Target, an AlpA family transcriptional regulator from Acinetobacter: MSSCKTHTKSNEIYQFLNKKTVCKLLRISINELREQELKDDLFPRGIKSGMSKQCGVKYRYDEIIDWHLKELARRQ

Starting nanobody, numbered sequentially rather than by an antibody scheme: QLQLVESGGGLVQAGGSLRLSCTASGSVDDMGWFRQGPGKEREFVAYIITLIGKIYYADSVKGRFTISRDNAKNTLYLQMNSLKSEDTAVYYCAAQDEGFSLWPVWGKGTRVTVSS

Structure prediction before any mutation:
Amino acid sequence: MSSCKTHTKSNEIYQFLNKKTVCKLLRISINELREQELKDDLFPRGIKSGMSKQCGVKYRYDEIIDWHLKELARRQ
Amino acid sequence: QLQLVESGGGLVQAGGSLRLSCTASGSVDDMGWFRQGPGKEREFVAYIITLIGKIYYADSVKGRFTISRDNAKNTLYLQMNSLKSEDTAVYYCAAQDEGFSLWPVWGKGTRVTVSS
Repeated sequence: MSSCKTHTKSNEIYQFLNKKTVCKLLRISINELREQELKDDLFPRGIKSGMSKQCGVKYRYDEIIDWHLKELARRQ
Repeated sequence: QLQLVESGGGLVQAGGSLRLSCTASGSVDDMGWFRQGPGKEREFVAYIITLIGKIYYADSVKGRFTISRDNAKNTLYLQMNSLKSEDTAVYYCAAQDEGFSLWPVWGKGTRVTVSS
């Protein structure tokens, strides 16, 4: 991942999460993350910061948290 | 089985304060408060995410509500100040353990009524 660049401006700090951290935070497997991305139009979309396969998908921390808290409220 | 017991609800006049408590019977990781007003869907109020050590508040309660946790007592608190009629709801404690569980454990709720 060392060759990938961020596009975040310095005066506003956005935290980005890789897939493994998203799964840990949401308490889901990699397969469940994939299913969530495929079937939920409101789930945050991953962002690739470069063209290389080494540039993994990143998720905005604030979007993941917002989705997580809304999803917890719906689950019974 | 993990159980969550809320207390501290009641009737209070607008502008007043209330403190809710939630005691967990066992080990918990993330904890928070949700509420359901009359005829409304359950909504997030405040939540502590242990992985990143951060506290989150719904926009409607920021600056008025404070969530805190006493790990020694296994108890979560919600201090509610400057209460408004729209804060009227059943308040639910929710918790997630460190296991692989997609579903939170819910308490039975405590009713808060804010009269104008």

All structures here are predicted, and every binding outcome is inferred from them rather than measured.

## Mutant 1: L102M

Predicted affinity rises with L102M, in the nanobody's CDR3 loop. Like leucine, methionine rests against target I28 and R75 and keeps a backbone hydrogen bond to R75, while binder P104 gains contact with R75. The more flexible side chain may help the loop settle. This mutant becomes the parent.

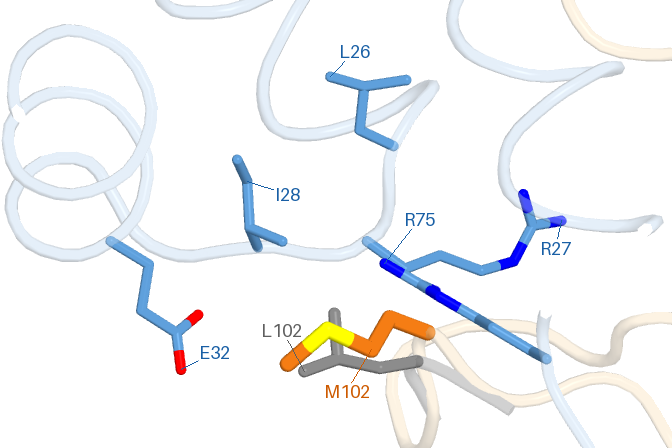
L102M near target I28 and R75, with the old side chain gray, the new one orange and target residues blue. Each close-up shows one of several predicted models, with close polar atoms joined by dashes; the text counts only contacts that most of the models share.

## Mutant 2: Y47L, P104R

Combining Y47L, at the edge of CDR2, with P104R in CDR3 is predicted to be severely damaging. In the parent, Y47 covers target L69 and L72, and P104 meets target L72 and R75. The mutant cannot be placed reliably, so its contacts are unknown. Removing an aromatic ring and adding charge could each disturb this hydrophobic patch. The parent stays.

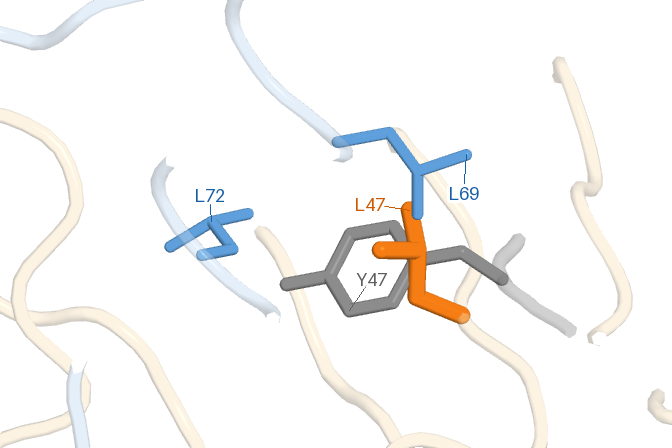
Y47L beside target L69 and L72.

## Mutant 3: D97T

D97T, in CDR3, leaves predicted affinity essentially unchanged. Its hydrogen bond to target R27 is a backbone interaction, which may be why it survives. Binder S101 gains a backbone bond to R27, while binder I49 and P104 lose contact with target I65 and R75, respectively. The substitution is not kept.

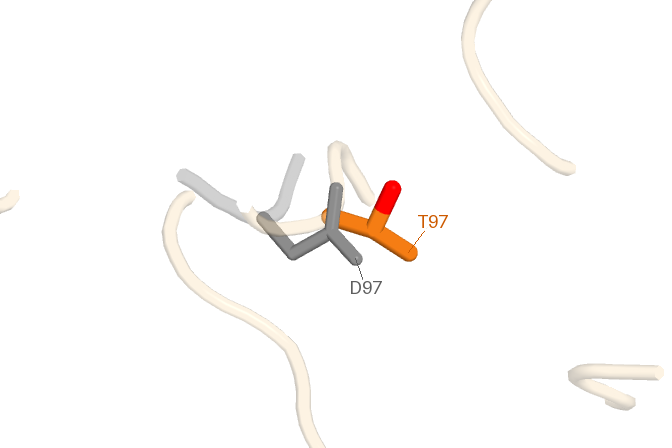
D97T, with no target residue near enough to show.

## Mutant 4: I52L

With I52L in CDR2, the nanobody is predicted to bind more tightly. Isoleucine touches target Y61, whereas leucine also reaches I65 on the same helix, suggesting that its branching fits better. Binder W106 also gains contact with target L72 and A73. L52 is carried forward.

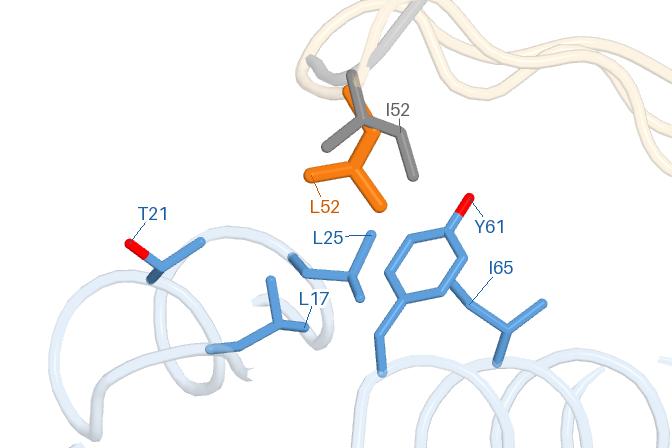
I52L among target L25, Y61 and I65.

## Mutant 5: F100R

The CDR3 substitution F100R is predicted to be tolerated, without benefit. Both side chains only graze target R27, so the ring apparently contributes little. Binder Q96 loses a hydrogen bond to target H68, and binder W106 loses contact with target L72 and A73, at no evident cost. The parent is retained.

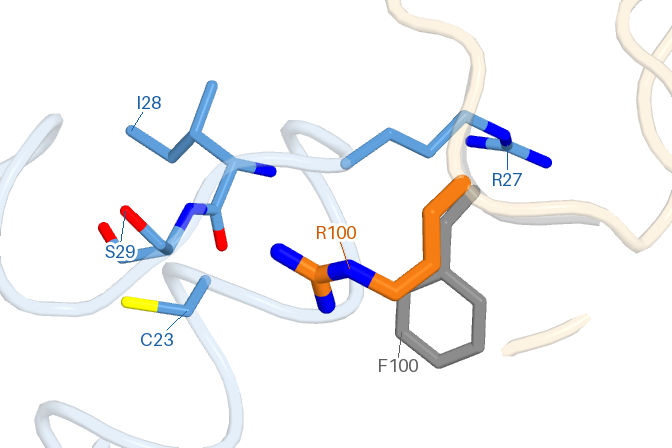
F100R near target C23, R27, I28 and S29.

## Mutant 6: D97T

On the parent that now carries L52, D97T is computed to be neutral. The backbone bond to target R27 persists. Binder W103 picks up target Q76 while binder W106 lets go of target L72, possibly an even trade. D97 stays.

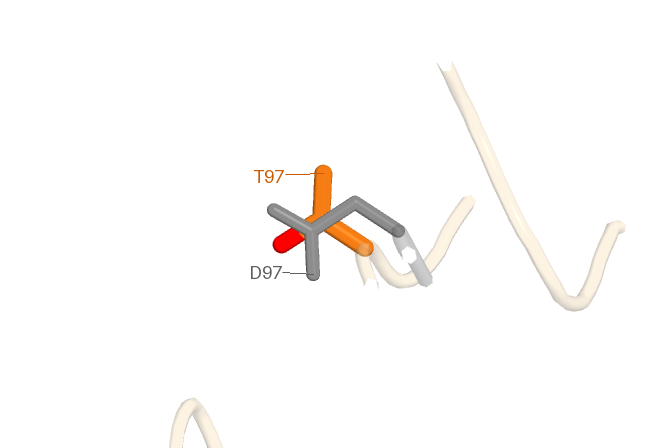
D97T, with no target residue within drawing distance.

## Mutant 7: D97T, G99A, M102R

Predicted affinity holds roughly level when CDR3 takes D97T, G99A and M102R together. T97 keeps the backbone bond to target R27, which A99, like glycine, hardly reaches. R102 lies against target R27 and I28, but replaces methionine's packing and hydrogen bond at target R75 with a close approach of like charges. Binder W106 also loses packing. The contacts do not explain why this costs so little. None of the three is kept.

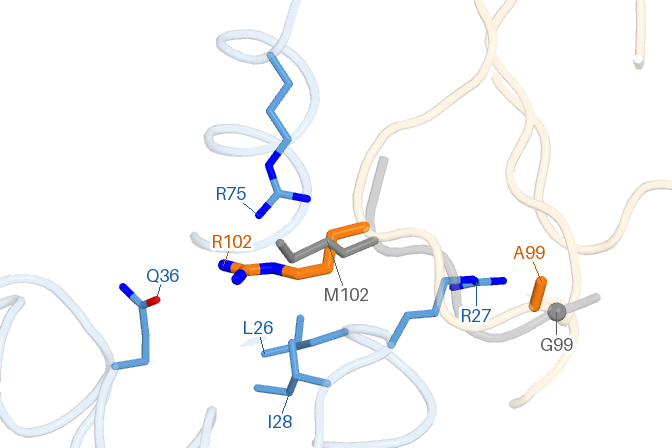
M102R and G99A with target R27, I28 and R75.

## Mutant 8: Y47I, L52I

Y47I with the reversion L52I is predicted to bind more weakly. I47 retains target L69 but loses the tyrosine's contact with L72, and I52 retains target Y61 but loses I65. Binder Q96, P104 and W106 shed interactions too. Coverage of the target helix appears poorer, though undoing I52L could account for the decline alone. The parent stands.

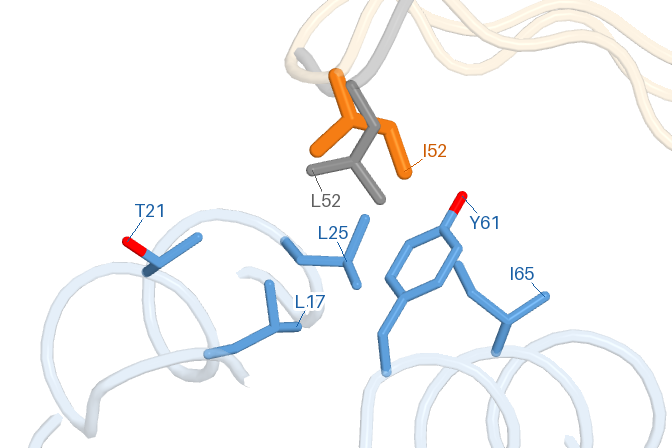
L52I facing target L25, Y61 and I65.

## Mutant 9: G99Q

G99Q makes little difference to predicted affinity. Glutamine, like glycine, only skims target R27, suggesting that this CDR3 position has room but little to grip. G99 remains.

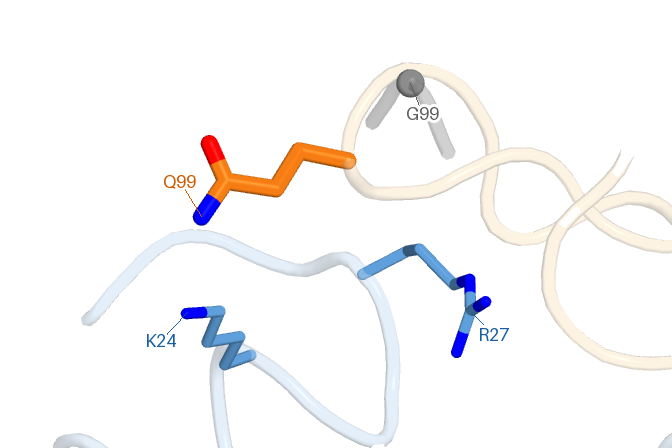
G99Q near target K24 and R27.

## Mutant 10: F100W

F100W is predicted to be tolerated but no more. The larger ring lies against target R27, which phenylalanine scarcely reaches. Extra contact with a flexible loop arginine may be worth little, and the parent is unchanged.

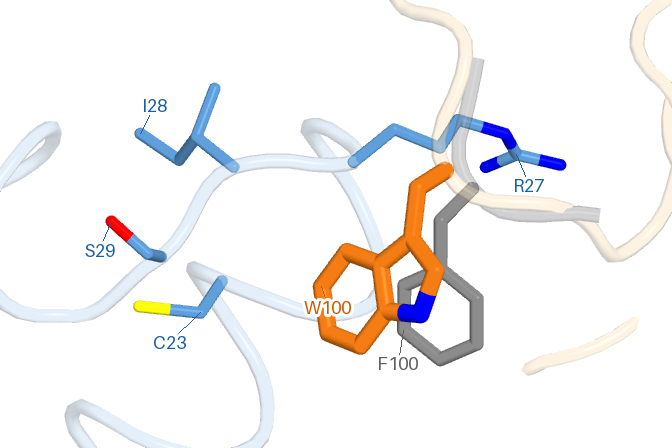
F100W alongside target R27 and I28.

## Mutant 11: K54N, W103L

Pairing K54N in CDR2 with W103L in CDR3 leaves predicted affinity about where it was. Lysine only brushes target Q15 and Y61, whereas asparagine packs against Y61 and hydrogen-bonds to it. Leucine gives up most of tryptophan's contact with target R75, and binder P104 and W106 lose packing. Gains and losses may cancel. Neither substitution is adopted.

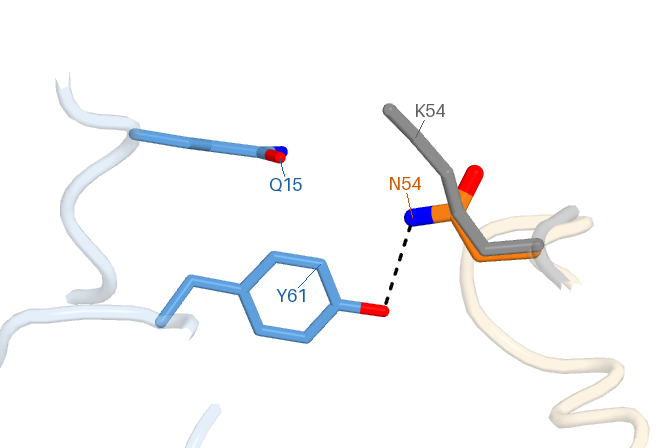
K54N beside target Q15 and Y61.

## Mutant 12: G53R, Q96L

G53R in CDR2 plus Q96L in CDR3 is computed to be favorable. Position 53 has no stable target contact before or after. L96 gives up glutamine's hydrogen bond to target H68 but still meets R27 and L72, where a nonpolar side chain may be easier to bury.

Binder L52 gains target L25 and binder S101 gains a backbone bond to target R27. Binder D30 loses its salt bridge to that arginine, and binder W106 leaves target L72. Q96L is the more direct interface change, but neither substitution is tested alone. Both enter the parent.

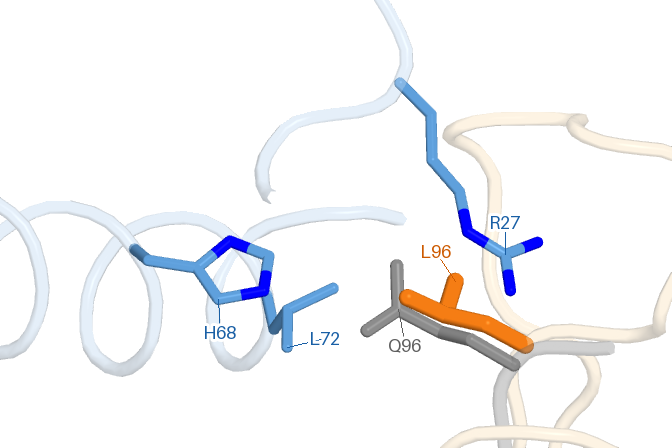
Q96L among target R27, H68 and L72.

## Mutant 13: S101Q

Predicted affinity scarcely moves with S101Q. This CDR3 position loses its backbone bond to target R27, but binder D29 now leans on R27 and binder D30 regains its salt bridge. Binder M102 also reaches target L26. These shifts may compensate for the lost bond. The parent keeps S101.

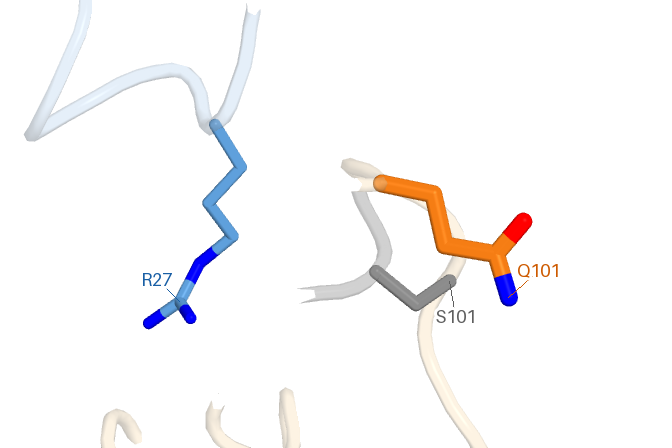
S101Q next to target R27.

## Mutant 14: F100R

When F100R is made on the current parent, predicted affinity increases. Phenylalanine's glancing contact with target R27 becomes a backbone hydrogen bond, and binder M102 gains packing against target L26, W67 and H68. Binder R42 and S101 lose hydrogen bonds.

Since F100R is neutral in mutant 5, its benefit seems to depend on the intervening G53R and Q96L, perhaps through a loop arrangement that seats M102 more deeply. R100 is carried forward.

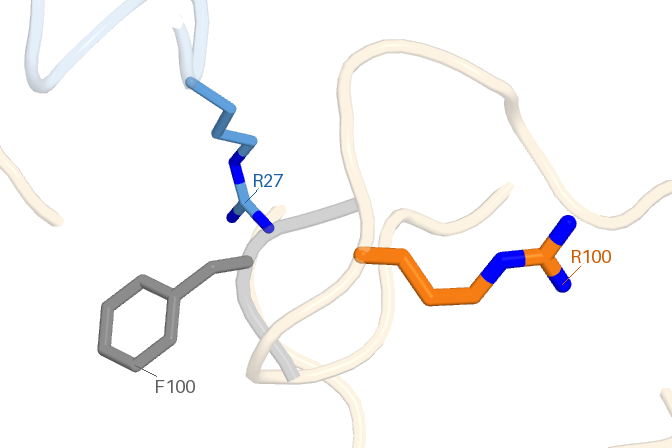
F100R beside target R27.

## Mutant 15: I55P, M102I

Predicted affinity falls with I55P in CDR2 and M102I in CDR3. Neither residue at 55 holds a target contact. M102 nestles among target L26, W67, H68, E71 and L72, whereas I102 lies against target R27 and R75, keeping the backbone bond to R75. Binder R42 and I49 regain interactions, but not to net advantage. The shorter, branched isoleucine may fail to reach methionine's site, and proline could separately distort the backbone. Both are discarded.

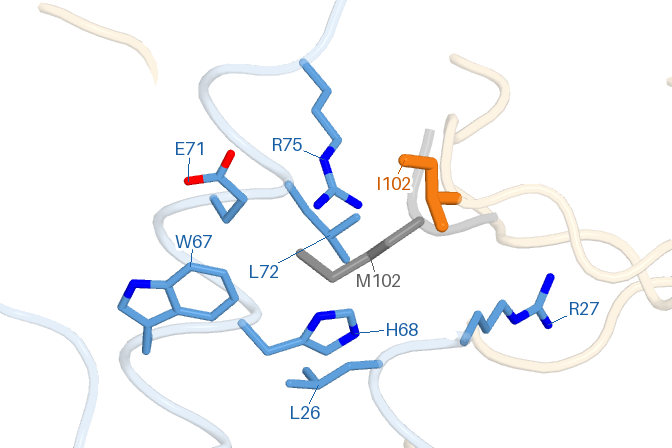
M102I with target L26, R27, W67, H68 and R75.

## Mutant 16: L52Y, R100D, W103Y

The combination of L52Y, R100D and W103Y is computed to be unfavorable. Y52 keeps target Y61 but trades L25 for Q15 and L17. D100 loses the backbone bond to target R27 despite its complementary charge, while Y103 preserves contact with target R75.

Binder R42 regains hydrogen bonds, and binder I49 shifts from target L25 to I65. Binder L51 loses target K24, and binder Y56 loses its hydrogen bond to target Y61. A bulky Y52 may displace CDR2, though its effect is not isolated. The parent stays.

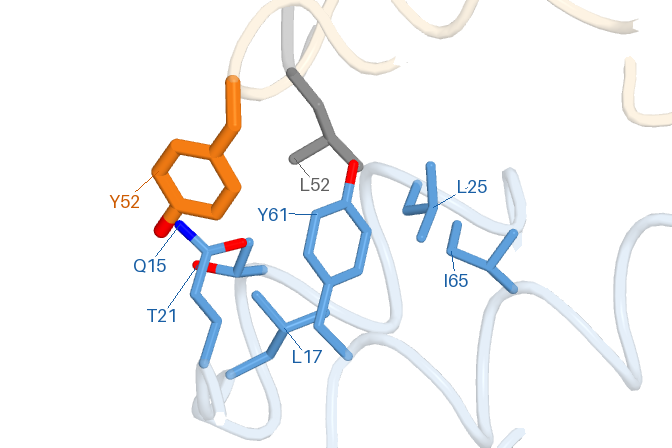
L52Y among target Q15, L17, L25 and Y61.

## Mutant 17: T50V, S101G, W103N

T50V in CDR2, with S101G and W103N in CDR3, is predicted to be advantageous. Position 50 still has no lasting target contact, and G101 brushes target L26 as well as the R27 that serine grazes. N103 replaces tryptophan's packing against target R75 with a hydrogen bond, and binder R42 again bonds to the target backbone at A73 and R75.

Binder D29 and D97 lose their bonds to target R27, and binder M102 loses target E71. A small polar partner for R75 and a more flexible loop may outweigh these losses, but the credit belongs to the set. All three are kept.

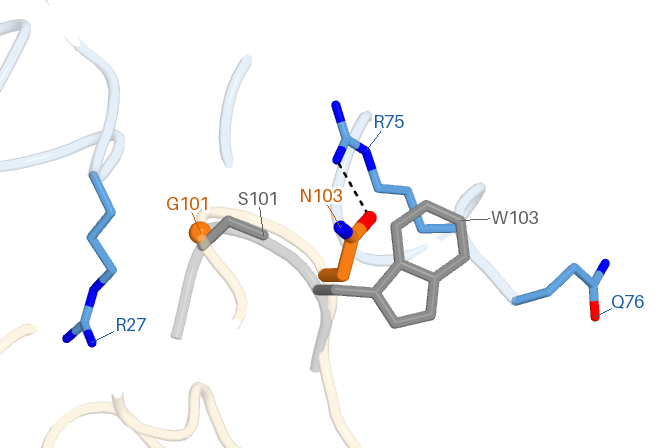
W103N and S101G near target R27, R75 and Q76.

## What the target wants

Mutant 17 is the best design, with a confidently modelled interface and predicted affinity far above that of the start. It carries T50V, I52L, G53R, Q96L, F100R, S101G, L102M and W103N.

Final sequence: QLQLVESGGGLVQAGGSLRLSCTASGSVDDMGWFRQGPGKEREFVAYIIVLLRKIYYADSVKGRFTISRDNAKNTLYLQMNSLKSEDTAVYYCAALDEGRGMNPVWGKGTRVTVSS

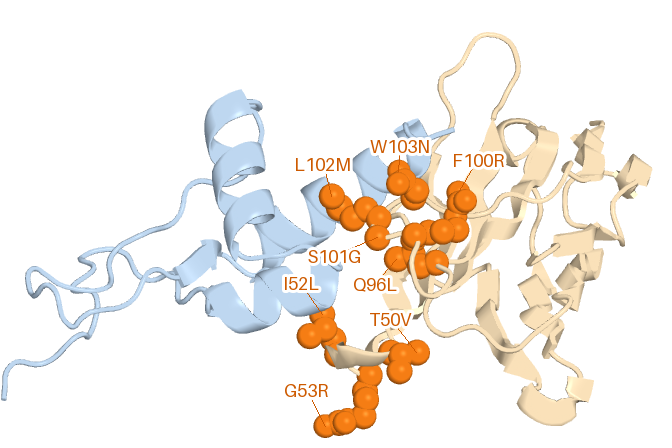
The final complex, with the target pale blue, the binder pale orange and side chains that differ from the start as orange spheres.

The predictions favor broad aromatic and aliphatic coverage of the target helix bearing Y61, I65, L69, L72 and A73. Binder F34, F44, Y47, Y56, L96, P104 and W106 supply it, although several of these are never varied. Binder I49, L51 and L52 cover target L25. Single substitutions support leucine over isoleucine at binder position 52, and methionine over leucine at 102, whose flexible side chain ends up against target L26, W67 and R75.

Around this core, the favored design has polar partners: binder D30 for target R27, binder Y56 for target Y61, and binder R42, N103 and W106 for target R75 or its backbone. Binder positions 97 and 99 tolerate the changes tried without benefit, and arginine at 100 helps only in the later background.

The predictions disfavor combinations that shrink binder Y47, put arginine at 104, place tyrosine at 52 alongside aspartate at 100, or pair isoleucine at 102 with proline at 55. These warnings all come from multiple substitutions, so they apply to each residue alone only by inference.